Antibody Fv mutations at a helical site on a bacterial ABM domain-containing protein

The site posed a problem of mixed chemistry. Its helices presented acidic side chains (D70, E74) close to basic ones (R77, R80), among histidines and small nonpolar patches. A binder had to accommodate both charges while covering the hydrophobic surface around them.

Target sequence: MPITRFIYITIDPADVDKAVDIWKKECGPLMIQQKGCISERLLRSRDAHEFISCSEWDSEADIEMYAHSDAHAEIVRHTRRLKGAKAEVKLYEAVT

Starting Fv: VH: EVKLEESGGGLVQPGGSMKLSCVASRFPASWLTFNWVRQSPEKGLEWVAQIRTKLFNLATHYAESVKGRFTISRDDSKSSVYLQMNNLRAEDTGIYYCTGLGGANWGQGTLVTVSA VL: DIVMTQAAPSVPVTPGESVSISCRSSKSLPDSLGITFLYWFLQRPGQSPQLLIYRVSKRASGVPDRFSGSGSGTAFTLRISRVEAEDVGVYYCMQEDEYPRTFGAGTKLELK

All complexes were modeled, and every outcome was a prediction drawn from them, not a measurement. Binder residues carry H: (heavy chain) or L: (light chain), and target residues have no prefix. Numbering is sequential along each chain and follows no antibody scheme.

Round 1. As a result of H:L55Y/H:F56H/L:Y54F, predicted affinity fell sharply. In the starting design, H:L55 and H:F56 of CDR-H2 covered L30, with H:F56 also lying against D70, A71 and E74, while framework residue L:Y54 rested on H68. The variant could not be placed reliably. More polar side chains may have suited the L30 patch poorly, but no mutation was tested separately.

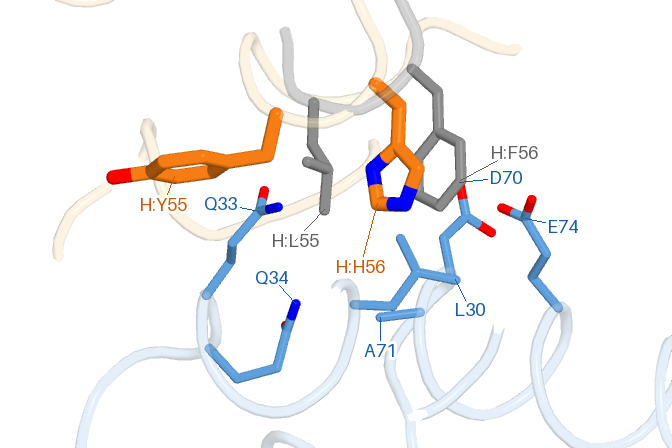
H:F56H and H:L55Y near L30, D70, A71 and E74, with old side chains gray, new ones orange and target residues blue. Each close-up shows one of several predicted models, with close polar atoms joined by dashes; the text follows the consensus of the predictions, so the two can differ.

Round 2. The predicted effect of L:Y54F/L:D97I on binding was strongly unfavorable. The pair removed the hydroxyl from the ring against H68 and the CDR-L3 carboxylate that formed a salt bridge with R80. No dependable pose emerged. Loss of the charge pair was a plausible but unproven cause.

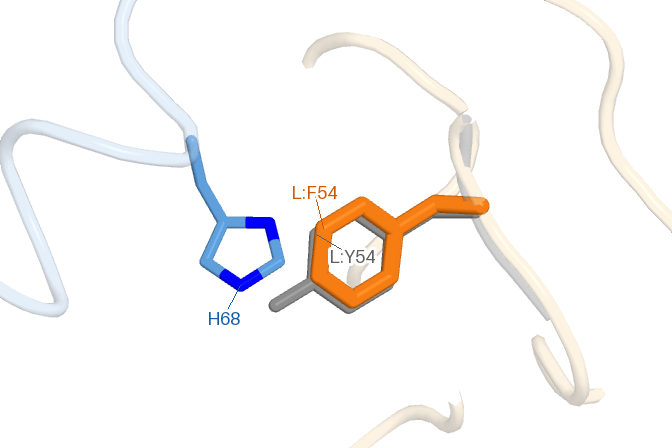
L:Y54F beside H68, with the variant overlaid on the earlier design's pose.

Round 3. Relative to the running best, L:P30A/L:S32L greatly weakened the modeled association. Both CDR-L1 residues had touched R80, and L:S32 had hydrogen-bonded to T79 and the V76 backbone. The variant's placement was uncertain. Leucine may have been too bulky and nonpolar here, or alanine may have loosened the loop.

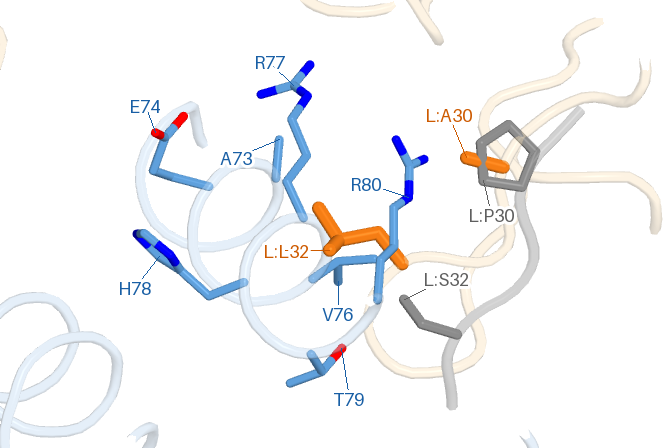
L:S32L and L:P30A near V76, T79 and R80, overlaid on the earlier design's pose.

Round 4. With H:R52H/L:Y54I, computed affinity dropped steeply. H:R52 in CDR-H2 had formed salt bridges with D70 and E74, although it also lay near the like-charged R77. No reliable complex was obtained. Histidine, shorter and mostly neutral, probably could not serve the acidic pair, but the ring against H68 was removed at the same time.

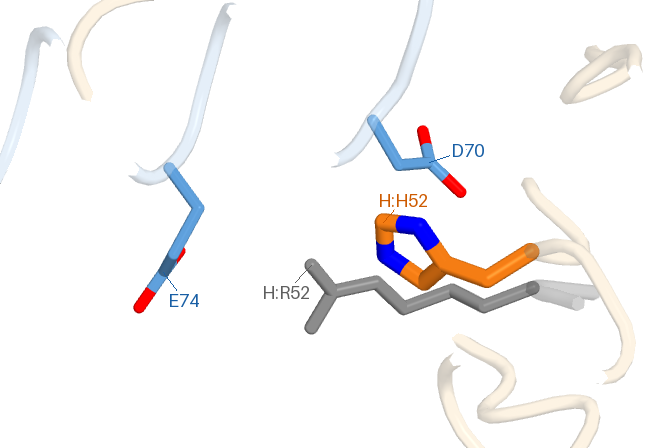
H:R52H near D70 and E74.

Round 5. H:W31Q/L:D97F had a strongly unfavorable predicted effect. It removed the CDR-H1 indole that lay against Q34 and K35, along with the charge partner of R80. The binding mode was left unresolved, and either loss could have been responsible.

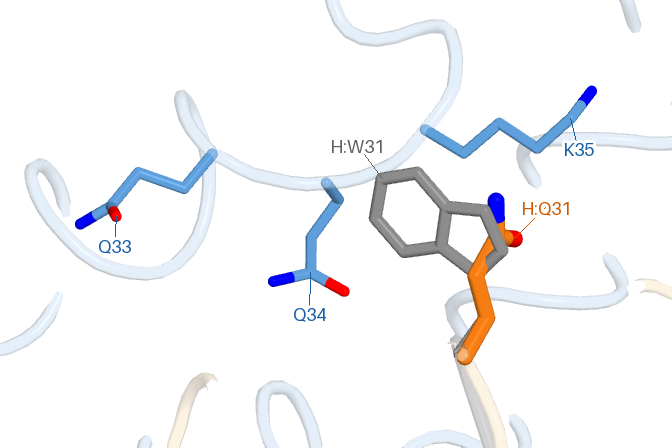
H:W31Q near Q33, Q34 and K35, overlaid on the earlier design's pose.

Round 6. Compared with the running best, L:F37L made the predicted association far weaker. This CDR-L1 phenylalanine had spanned A73, V76 and R80, and replacing it alone left no trustworthy pose. Since leucine is also hydrophobic, the size and flat face of the ring probably mattered.

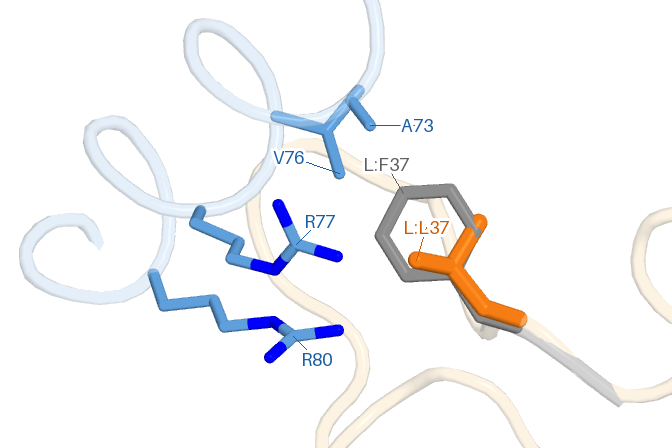
L:F37L near A73, V76, R77 and R80, overlaid on the earlier design's pose.

Round 7. As a result of L:L33P, predicted affinity increased. Proline retained the leucine's contacts with T79, A85 and A87 and added K86. Neighboring L:S32 gave up its hydrogen bonds to V76 and T79 and its packing against R80, gaining a backbone hydrogen bond to R80. Proline may have held CDR-L1 in a shape that fitted the target's strand. The variant became the running best.

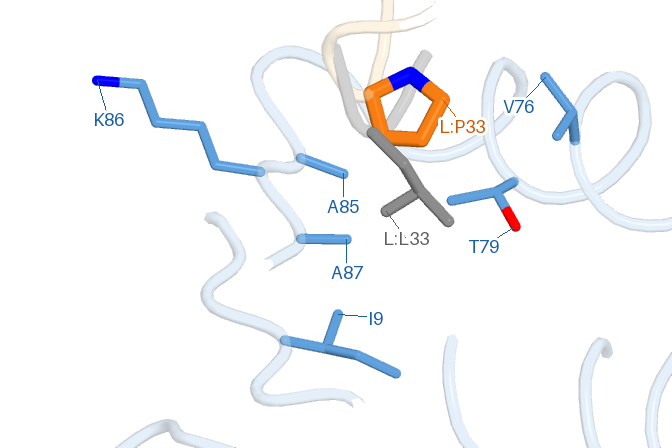
L:L33P near T79, A85, K86 and A87.

Round 8. The computed effect of H:L101N/L:S32T was favorable. In CDR-H3, leucine had contacted S69 and D70, whereas asparagine lay against H68. L:T32 preserved the backbone hydrogen bond to R80 and added packing with R80 and A85. Its extra methyl group may have filled space, or the heavy chain may have benefited from moving nonpolar bulk away from D70. Both mutations were carried forward.

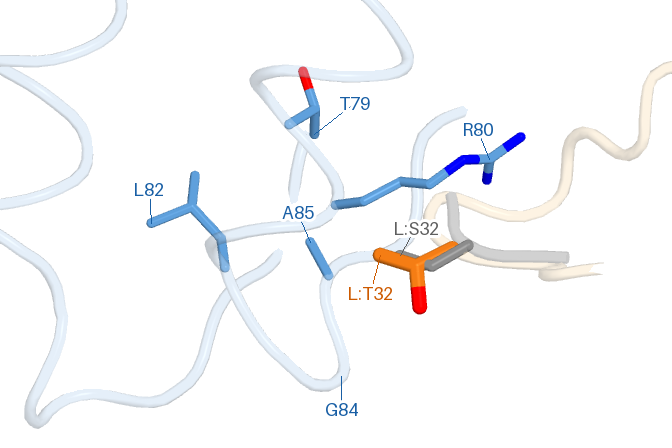
L:S32T near T79, R80 and A85.

Round 9. Against the running best, H:R52T/L:D97F severely weakened the modeled association. Threonine only grazed D70, losing the salt bridges to D70 and E74. Phenylalanine lay against R80 but could not pair with its charge, and L:P33 lost contact with K86 and A87. Packing apparently did not make up for the missing ion pairs.

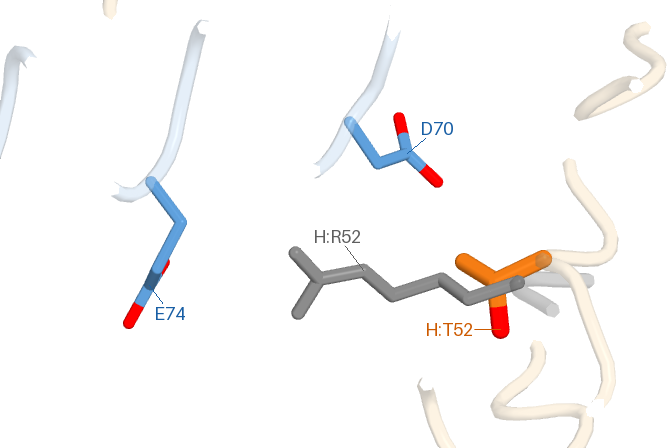
H:R52T near D70 and E74.

Round 10. Following L:E96Q/L:D97E, expected affinity rose. The backbone hydrogen bond from L:96 to R77 and the salt bridge from L:97 to R80 both persisted, while L:P33 lost contact with T79. These contacts did not explain the gain, though the longer glutamate may have reached R80 more comfortably. The pair joined the running best.

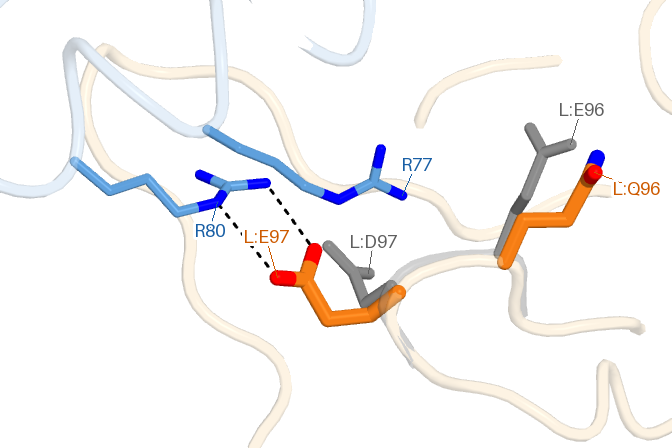
L:D97E and L:E96Q near R77 and R80.

Round 11. The predicted effect of H:F27Y/L:T36I/L:R55H was favorable. In CDR-H1, tyrosine packed against K35 and M65 as phenylalanine had, and L:36 remained at the fringe of R80. In CDR-L2, histidine lost the arginine's hydrogen bond and packing with H72, only brushing that residue and A67. L:P33 regained T79. The source of the improvement was unclear, and all three mutations were retained.

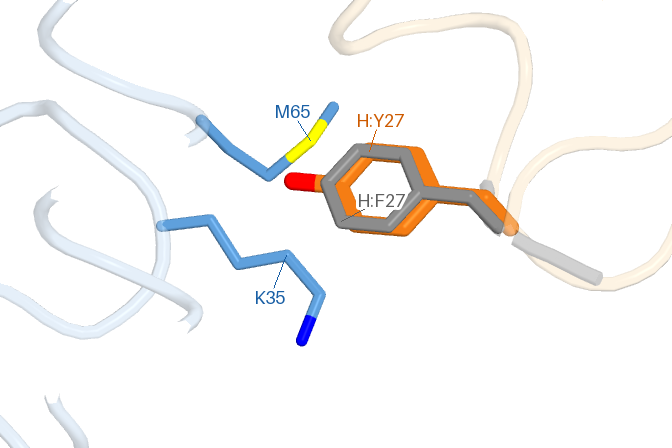
H:F27Y near K35 and M65.

Round 12. Relative to the running best, H:R52Y/L:P30Y/L:Y54S weakened the computed association. H:Y52 still lay against D70 but formed no salt bridge with it or E74. L:Y30 maintained contact with R80, while L:S54 scarcely reached H68. The lost charge pairing and the lost ring contact were both plausible causes.

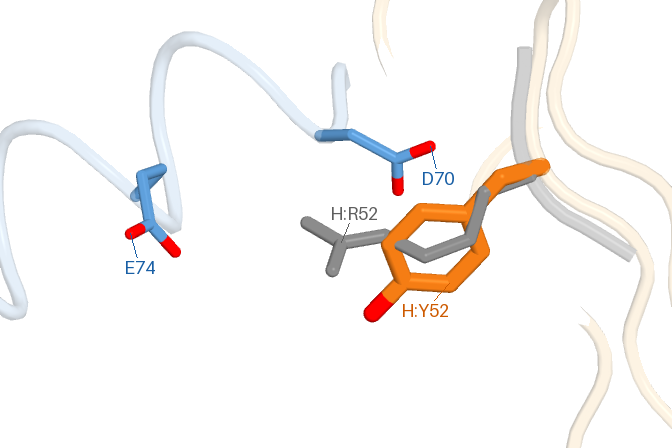
H:R52Y near D70 and E74.

Round 13. With H:T33R/L:P33E/L:S61K, predicted affinity decreased greatly. In CDR-H1, arginine replaced a hydrogen bond to D70 with a salt bridge. Glutamate, however, lost the proline's packing on T79 and K86 and its main-chain hydrogen bond with A87. L:T32 and L:I35 lost their backbone bonds to R80, as L:61 in CDR-L2 did to E64. Disruption of CDR-L1 may have outweighed the new ion pair.

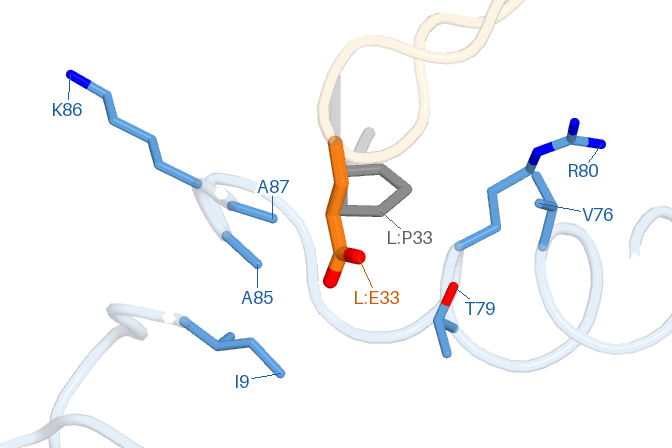
L:P33E near T79, A85, K86 and A87.

Round 14. The modeled effect of L:T32D/L:I35L was unfavorable. Aspartate gained a hydrogen bond to the G84 backbone but lost packing against A85. Leucine, like isoleucine, contacted V76, and both positions kept their backbone bonds to R80. Elsewhere, H:W31 lost contact with Q33. The cost may have come from desolvating a carboxylate or from altered branching at L:35.

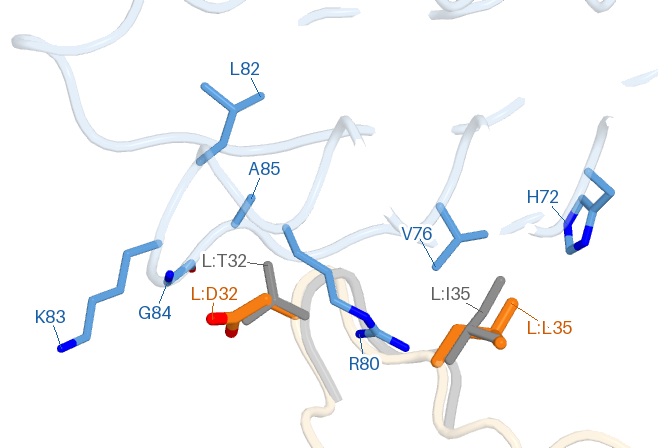
L:T32D and L:I35L near V76, R80, G84 and A85.

Round 15. Compared with the running best, L:F37V/L:A60V greatly weakened the predicted association. L:F37 had by then covered A73, V76 and R77, whereas valine made only a glancing contact with R80. L:60 in CDR-L2 stayed peripheral. A new hydrogen bond from L:S61 to E64 and relief of the like-charge approach of L:R101 to R77 did not compensate. As in round 6, loss of the ring was the likely cause.

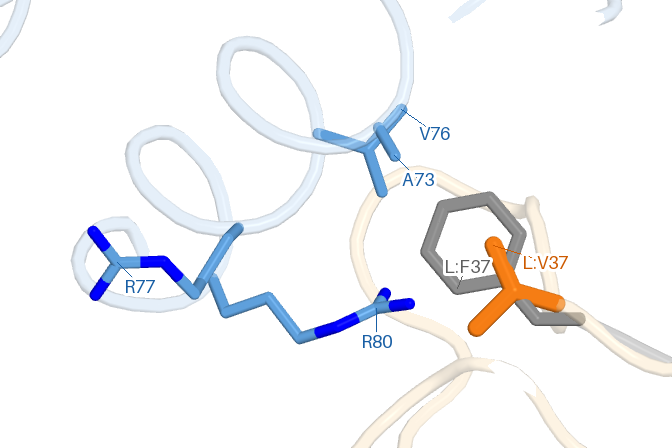
L:F37V near A73, V76, R77 and R80.

The best design overall came from round 11 and carried H:F27Y/H:L101N/L:S32T/L:L33P/L:T36I/L:R55H/L:E96Q/L:D97E. It was predicted to bind far better than the starting Fv, and its interface was modeled with confidence.

Final Fv: VH: EVKLEESGGGLVQPGGSMKLSCVASRYPASWLTFNWVRQSPEKGLEWVAQIRTKLFNLATHYAESVKGRFTISRDDSKSSVYLQMNNLRAEDTGIYYCTGNGGANWGQGTLVTVSA VL: DIVMTQAAPSVPVTPGESVSISCRSSKSLPDTPGIIFLYWFLQRPGQSPQLLIYHVSKRASGVPDRFSGSGSGTAFTLRISRVEAEDVGVYYCMQQEEYPRTFGAGTKLELK

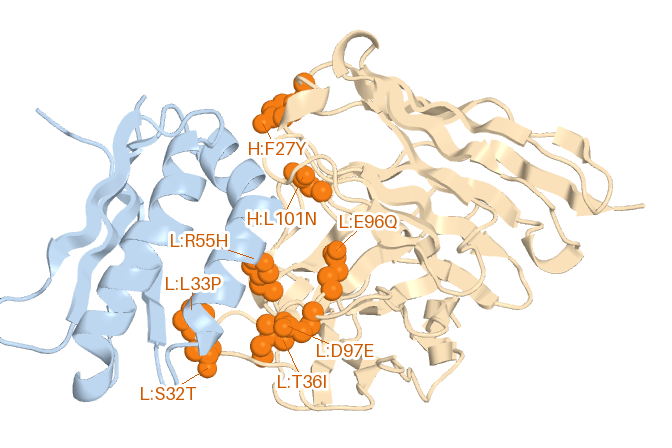
The whole final complex, with the target pale blue, the binder pale orange and side chains differing from the start as orange spheres.

The clearest preferences came from single mutations. The predictions favored phenylalanine at L:37 over A73 and V76, and proline at L:33 against T79 and A85 to A87. They also favored matching each charged patch, with arginine at H:52 for D70 and E74 and a carboxylate at L:97 for R80, although these positions were only changed alongside others.

With the same reservation, the favored designs kept a small, neutral hydroxyl residue at L:32 and threonine at H:33 beside D70. They placed hydrophobic H:L55 and H:F56 over L30, aromatic H:Y27 and H:W31 around K35, and L:Y54 against H68. The predictions argued against smaller aliphatic residues at L:37, removal of either charge partner, and acidic residues at L:32 or L:33, where a snug CDR-L1 fit appeared to matter more than added polar groups.